# Fitting a nanobody to a Bacillus SCP2 domain

A binder that lies against strands and loops has a mixed chemical problem to solve. It must cover nonpolar side chains while replacing the hydrogen bonds that polar groups lose when water is displaced. Here the target is an SCP2 sterol-binding domain-containing protein from Bacillus, and the binder is a nanobody. Every structure and outcome below is computed rather than measured.

Target sequence: MSIFEPFIVSFNQKSHLHSLVRHAPLQVCIDTEKGVYFLSIENEVAHAPQQLNSINEGSDTVTISTSYNSALELLYGKIKLREAQTQQLLTISGSLRATLLLEAILFLAKPDEQCA

Starting nanobody: QVQLVESGGGLVQAGGSLRLSCAASGYTSSITQMGWFRQAPGKEREGVAAMFSLSGSTLYADSVKGRFTISRDKGKNTVYLQMDSLKPEDTATYYCAAATSADSFNAFDHWGQGTQVTVSS

Residues are numbered sequentially along each chain, without an antibody numbering scheme. Every substitution is in the nanobody, and each variant is built on and compared with the running best, initially the starting design.

Of the nanobody's three binding loops, CDR1 reaches the target's Thr63, Thr91 and Ser93, while CDR2 gathers around the target's Asp31. CDR3 and nearby framework residues meet the target loop running from Ile55 to Glu57.

## Across the binding loops

The first variant combines Gln33 to Ala, Leu54 to Arg, Ser104 to Asp and Ala107 to Glu, and it ranks far worse. In the starting design, Leu54 in CDR2 lies against the target's Asp31, Thr32, Ser65 and Thr66, and Ala107 in CDR3 shares a backbone hydrogen bond with the target's Glu57. Gln33 and Ser104 only graze the target. The variant has no reliable modelled placement. A new carboxylate beside the target's Glu57 could be repelled, but no single substitution can be blamed.

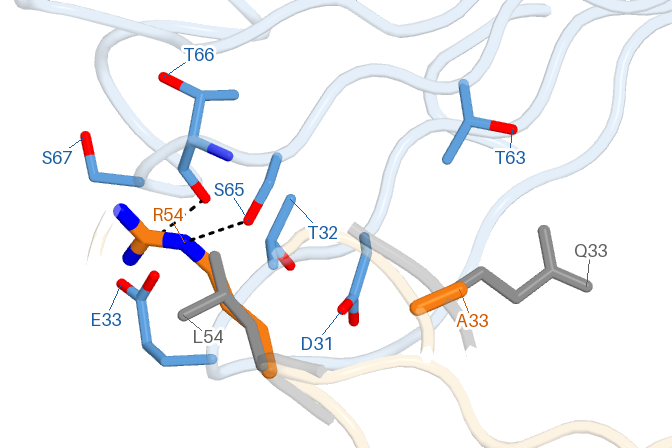
Leu54 to Arg and Gln33 to Ala near target Asp31, Thr32, Thr63 and Ser65, with old side chains gray, new ones orange and target residues blue. Dashes in these pictures mark polar contacts in a single prediction; the text counts only contacts that most of the models share.

With Ser55 to Thr, Leu59 to Phe, Ser101 to Ile and Phe108 to Leu together, predicted binding is far weaker. Ser55 in CDR2 normally hydrogen bonds to the target's Asp31, Leu59 and Phe108 both lean on the target's Ile55, and Ser101 brushes the target strand around Ile92. The model cannot settle on a complex, and with several parts of the interface altered the cause is unresolved.

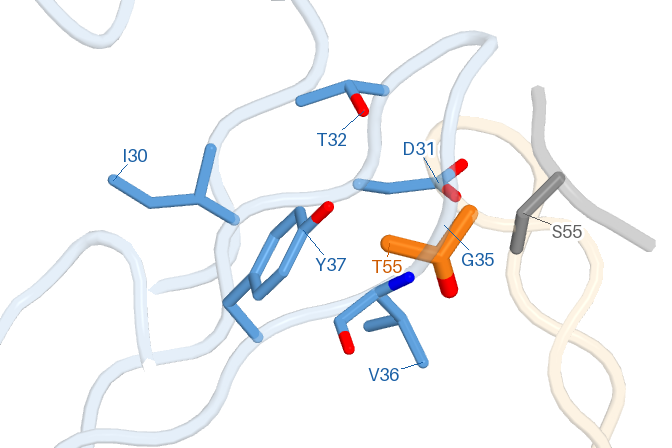
Ser55 to Thr, laid onto the earlier design's pose, near target Asp31, Thr32 and Gly35.

Phe108 to Leu alone ranks worse. This CDR3 ring covers the target's Ile55, Asn56 and Glu57, and with leucine there is no dependable bound arrangement. Both side chains are hydrophobic, so the loop probably benefits from the breadth and flatness of the ring.

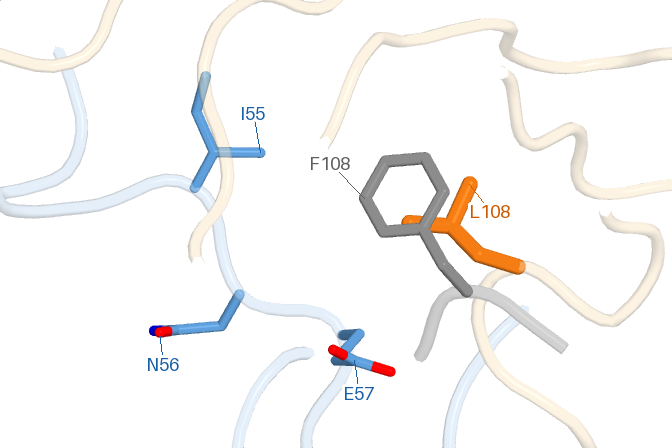
Phe108 to Leu beside target Ile55, Asn56 and Glu57.

## CDR2 and the strands around target Asp31

Phe52 to Pro makes the nanobody far less likely to bind, by the model. The phenylalanine spreads over the target's Cys29, Asp31, Val36, Phe38 and Thr63, a largely nonpolar patch of strand. Proline cannot cover that area and also constrains the backbone. Either effect could explain why no convincing complex emerges.

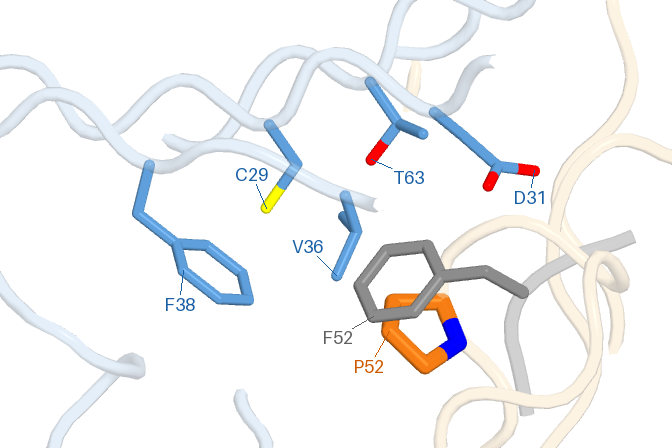
Phe52 to Pro, laid onto the earlier design's pose, near target Cys29, Val36, Phe38 and Thr63.

Ser55 to Thr on its own ranks far worse. The serine hydrogen bonds to the target's Asp31 through both backbone and side chain, and it sits against the target's Gly35. Threonine keeps the hydroxyl, yet its placement on the target is uncertain. The added methyl group may crowd the site or disfavor the shape of the turn. This substitution would have been enough to spoil the earlier combination containing it.

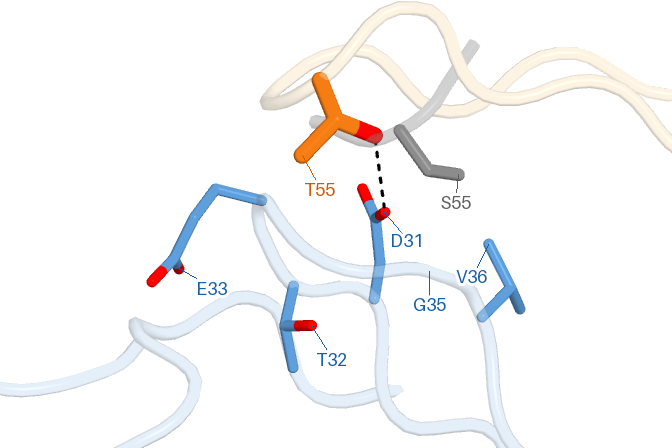
Ser55 to Thr beside target Asp31, Gly35 and Val36.

For Ser55 to Asn, predicted binding is far weaker. Asparagine can donate a hydrogen bond to a carboxylate, but its amide is bulkier and reaches farther than a hydroxyl, and the model again finds no secure fit. Polarity alone seems insufficient beside the target's Asp31.

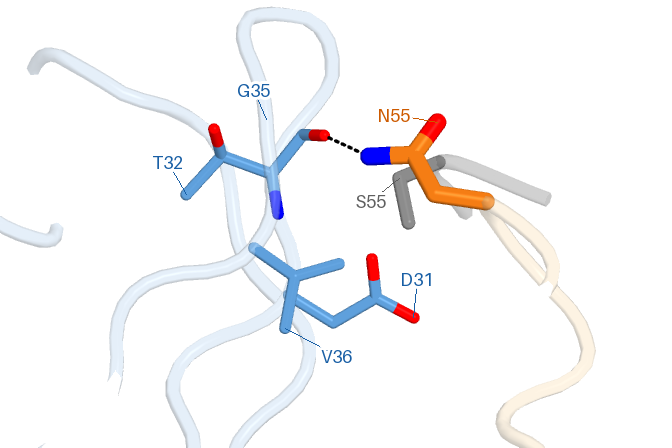
Ser55 to Asn beside target Asp31, Thr32 and Gly35.

## The margins of CDR1 and CDR2

Ser29 to Leu ranks about the same. The serine, in CDR1, only skims the target's Thr91, and the leucine makes no lasting contact. A hydrophobic side chain presumably offers little without a surface to bury against, and the serine is kept.

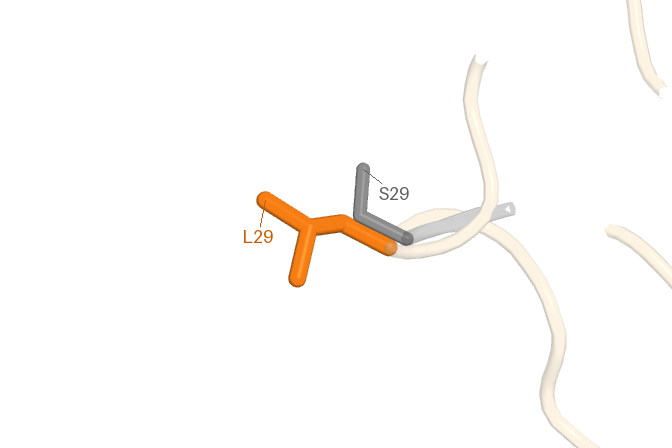
Ser29 to Leu, with no target residue close enough to be drawn.

Ser57 to Phe leaves predicted binding essentially unchanged. The serine touches the target's Val36, and the ring extends that contact to the target's Phe38. The nanobody's Leu59 also picks up the target's Gln51. There is evidently room for an aromatic group, but the added contacts bring no clear benefit, and the starting design remains the running best.

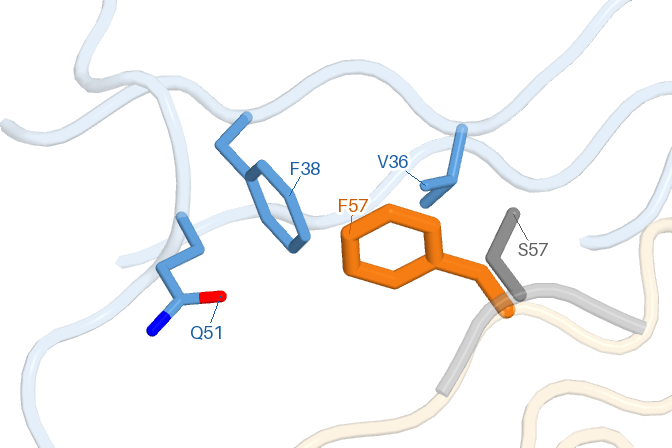
Ser57 to Phe near target Val36, Phe38 and Gln51.

## The polar surface at target Ser65 and Thr66

Leu54 to Arg alone ranks far better and becomes the running best. Like leucine, arginine makes a backbone hydrogen bond to the target's Asp31 and lies along its Asp31, Thr32 and Thr66. It also hydrogen bonds to the target's Ser65 and to the backbone of Thr66, which leucine's side chain cannot do. A long hydrocarbon stem with a polar tip probably suits this surface by preserving packing while satisfying its oxygen atoms.

Farther away, CDR3 gains hydrogen bonds to the target's Gly94 and contact with its Ile92, while the nanobody's Phe37 loses touch with the target's Asn56. This same arginine was in the first variant, which shows how a combination can conceal a useful substitution.

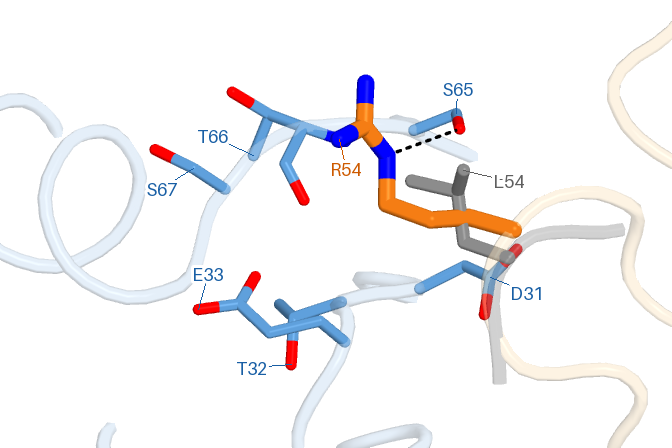
Leu54 to Arg near target Asp31, Thr32, Ser65 and Thr66.

## CDR3 and the neighboring strands

Ala107 to Tyr gives stronger predicted binding and is carried forward. In the running best, the alanine makes backbone hydrogen bonds with the target's Glu57 and Gly58. Tyrosine gives these up, but stays against Glu57, reaches across the target's Thr61, Thr63 and Ser93, and hydrogen bonds to Thr63.

The nanobody's Gln33 loses its own bond to that threonine, and Ser104 loses its bonds to the target's Gly94 and Leu96, while Thr100 gains a backbone bond to the target's Ser93. The exchange is plausibly favorable because a ring bearing a hydroxyl can both cover small polar residues and bond to them.

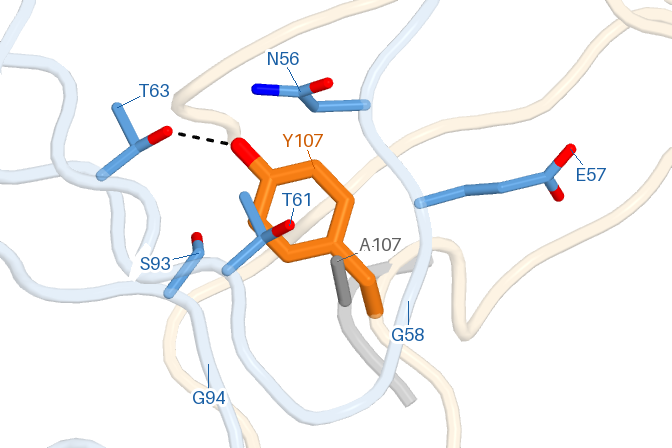
Ala107 to Tyr near target Glu57, Thr61, Thr63 and Ser93.

A variant carrying Ser53 to Leu, Ser57 to Tyr, Asp103 to Leu and Phe105 to Asp ranks better, and all four substitutions enter the running best. In CDR2, Leu53 retains the backbone bond to the target's Asp31, and Tyr57 extends from the target's Val36 to its Phe38. In CDR3, neither Asp103 nor Phe105 had a persistent contact. Now Leu103 meets the target's helical Leu96, and Asp105 lightly touches the target's Ser59 and Ser95. The nanobody's Thr32 also gains contact with the target's Ser65.

Pairing two leucines and removing a phenylalanine with no partner both make chemical sense, but the gain belongs to the set as a whole.

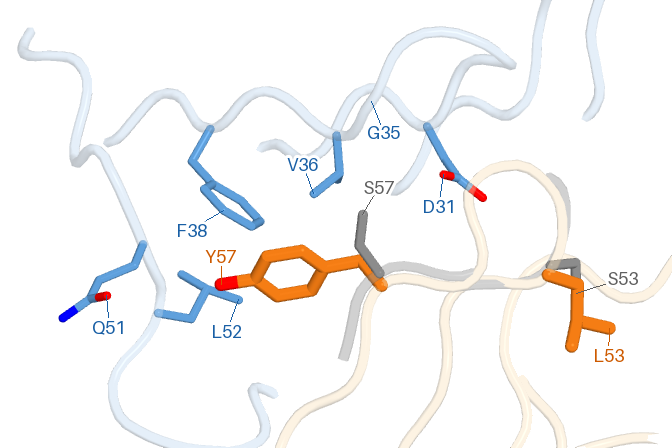
Ser57 to Tyr and Ser53 to Leu near target Asp31, Val36 and Phe38.

With Tyr107 to Met, the nanobody is less likely to bind, by the model. Methionine touches the same target residues as tyrosine, adds Val62 and Gly94, and restores the backbone bond with Glu57. However, it lacks the hydroxyl that bonds to the target's Thr63, a role the nanobody's Gln33 resumes, and Ala99 loses its backbone bond to the target's Ser93. A wider spread of contacts apparently does not replace the rigid ring and its polar tip.

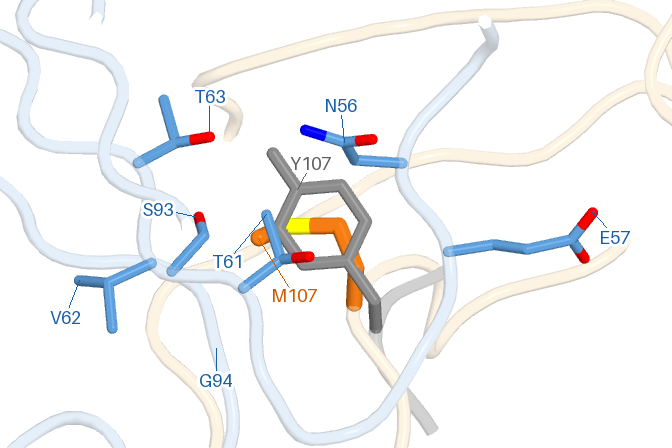
Tyr107 to Met near target Glu57, Thr61, Val62, Thr63 and Ser93.

## The patch at target Cys29, Val36 and Phe38

Combining Ser29 to Thr, Phe52 to Arg, Ser55 to Gln and Thr100 to Ile ranks far worse. Ser29 is peripheral, but Phe52 covers the nonpolar patch, Ser55 bonds to the target's Asp31, and the backbone of Thr100 bonds to the target's Ser93. No trustworthy complex is predicted. The substitutions at 52 and 55 are the likeliest causes, given how sensitive those positions have been, although neither is isolated here.

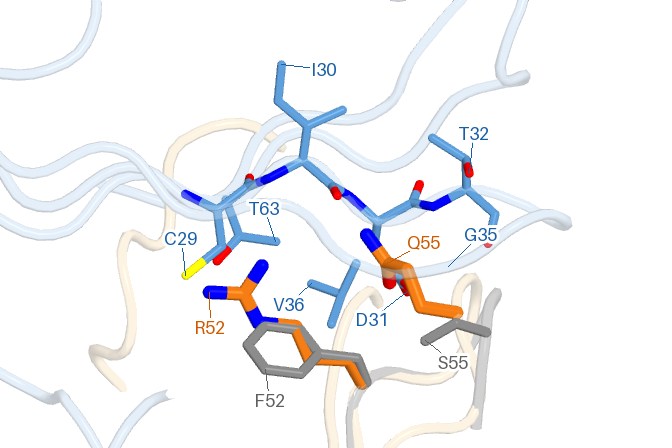
Phe52 to Arg and Ser55 to Gln, laid onto the earlier design's pose, near target Cys29, Asp31, Gly35 and Val36.

Phe52 to Lys by itself makes predicted binding far weaker. Lysine still touches the target's Cys29 and Asp31 and forms a hydrogen bond to its Thr63, but it leaves the target's Val36 and Phe38. Even with an aspartate nearby, a positive charge seems a poor exchange for the ring. Lost nonpolar coverage would account for both this result and the proline one.

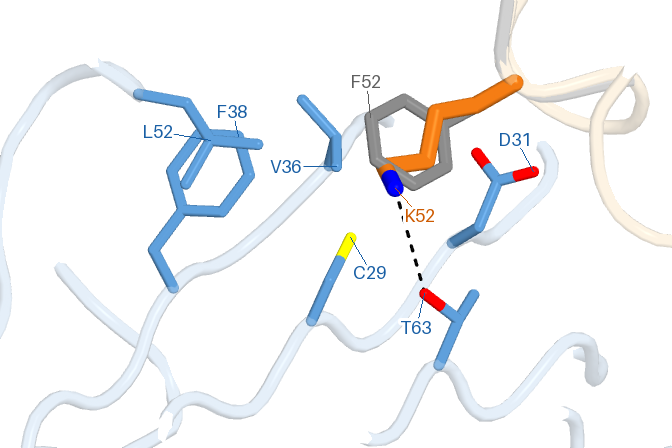
Phe52 to Lys near target Cys29, Asp31, Val36, Phe38 and Thr63.

## CDR3 from target Leu96 to Thr63

Ser104 to Arg has no appreciable effect on the ranking and is not retained. Both side chains make only glancing contact with the target's Gly94 and Ser95. Unlike the arginine at 54, this one finds no steady hydrogen-bonding partner, which may be why it adds nothing.

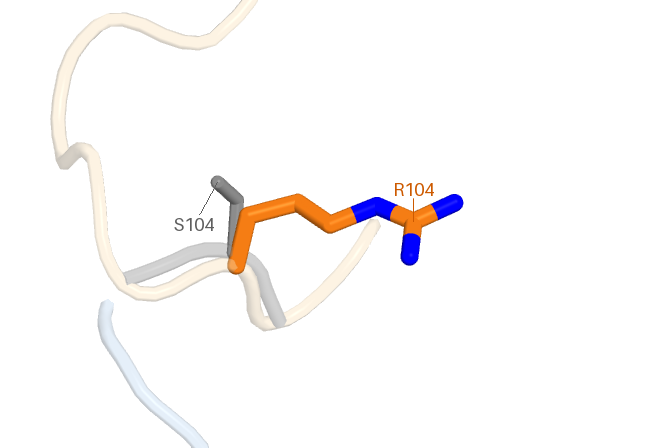
Ser104 to Arg, with no target residue close enough to be drawn.

After Leu103 to Lys, the nanobody is about as likely to bind, by the model. Contact with the target's Leu96 is traded for a hydrogen bond to the backbone of the target's Ile92. The two interactions may be of similar value, or neither may matter much. Leucine stays, though it does not appear essential.

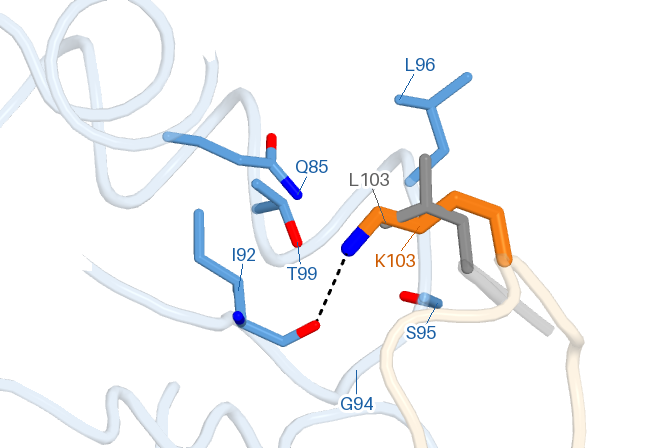
Leu103 to Lys near target Ile92, Ser95 and Leu96.

Tyr107 to Leu ranks worse. Leucine keeps contact with the target's Glu57, Thr61 and Ser93 but no longer reaches its Thr63. Backbone bonds form between the nanobody's Leu107, Ser104 and Asp105 and the target's Glu57, Ser95 and Ser59 respectively, while Ala99 again loses its bond to the target's Ser93. Alanine, methionine and leucine all allow the backbone bond to Glu57, yet all rank below tyrosine. This suggests that the ring and hydroxyl are worth more, though their separate contributions are unknown.

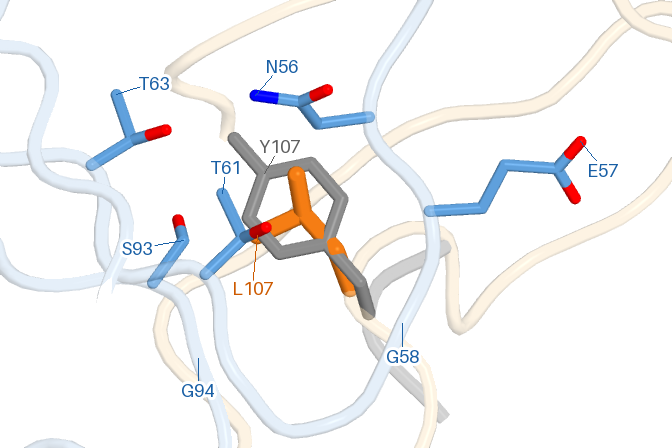
Tyr107 to Leu near target Glu57, Thr61, Thr63 and Ser93.

## Contacts near target Ser93 and Gly35

Predicted binding is far weaker for a variant with Thr32 to Asn, Tyr57 to Ile, Leu103 to Asp and Phe in place of Asp105. The nanobody's Thr32, in CDR1, lies against the target's Ser65, Thr91 and Ser93 and hydrogen bonds to the last. Tyr57 covers the target's Val36 and Phe38, and the two CDR3 substitutions restore starting residues near the target's Ser95 and Leu96. The model cannot place this variant with confidence. Since earlier designs bound in the model with Asp103 and Phe105, suspicion falls on positions 32 and 57, but the effects cannot be separated.

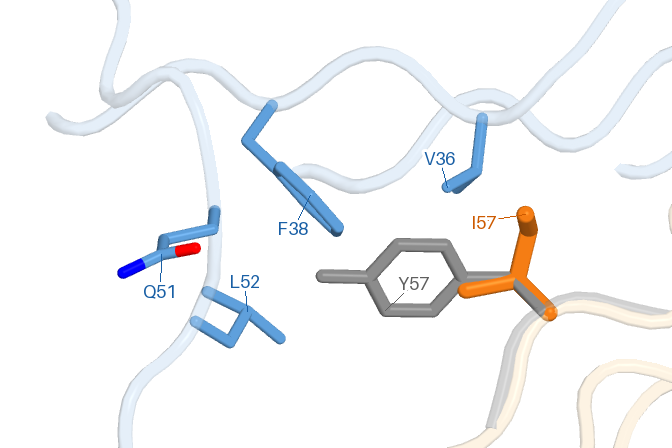
Tyr57 to Ile, laid onto the earlier design's pose, near target Val36, Phe38 and Leu52.

Ser55 to Tyr ranks far worse. The ring lies along the target's Asp31, Thr32 and Glu33 and hydrogen bonds to the backbone of its Thr66, but the serine's bonds to Asp31 and contact with Gly35 are gone. The nanobody's Arg54 and Tyr57 gain bonds to the target backbone, while its Thr32 loses packing against the target's Ser65, Thr91 and Ser93. Taken with threonine and asparagine, this suggests that anything larger than serine disturbs how CDR2 seats on the target's Asp31.

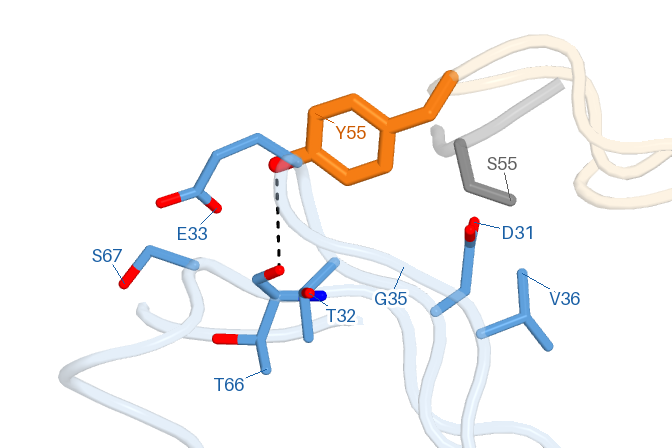
Ser55 to Tyr near target Asp31, Thr32, Glu33 and Thr66.

## What the target asks of a binder

The best design overall carries Ser53 to Leu, Leu54 to Arg, Ser57 to Tyr, Asp103 to Leu, Phe105 to Asp and Ala107 to Tyr. It ranks far better than the start, and its interface is modelled with confidence.

Final nanobody: QVQLVESGGGLVQAGGSLRLSCAASGYTSSITQMGWFRQAPGKEREGVAAMFLRSGYTLYADSVKGRFTISRDKGKNTVYLQMDSLKPEDTATYYCAAATSALSDNYFDHWGQGTQVTVSS

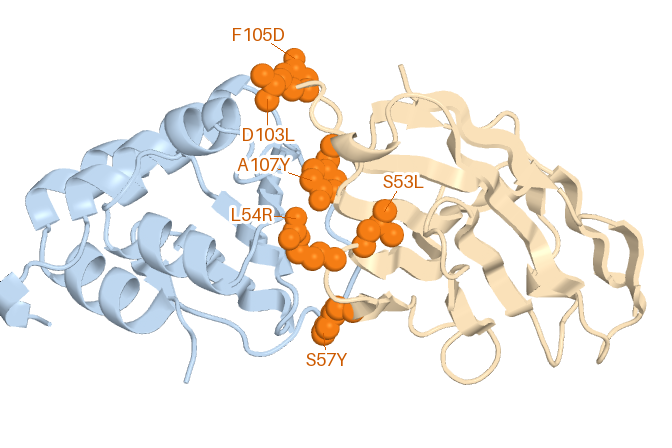
The whole final complex, with the target pale blue, the nanobody pale orange and side chains that differ from the start as orange spheres.

The predictions favor a CDR2 whose backbone, from 53 to 55, hydrogen bonds to the target's Asp31. Around that anchor, they favor phenylalanine at 52 over the nonpolar patch, the small hydroxyl of serine at 55, and arginine at 54 to bond with the target's Ser65 and Thr66.

In CDR3, they favor tyrosine at 107, spanning the target's Thr61, Thr63 and Ser93, and phenylalanine at 108 against the target's Ile55 and Glu57. The nanobody's Thr32 and the backbones of Ala99 and Thr100 hold the target's Ser93 in the model, although none is tested alone. Positions 29, 57, 103 and 104 each tolerate a quite different side chain.

The changes to avoid, by these predictions, are proline or a positive charge at 52, a larger residue at 55, and an aliphatic replacement for the ring at 107 or 108.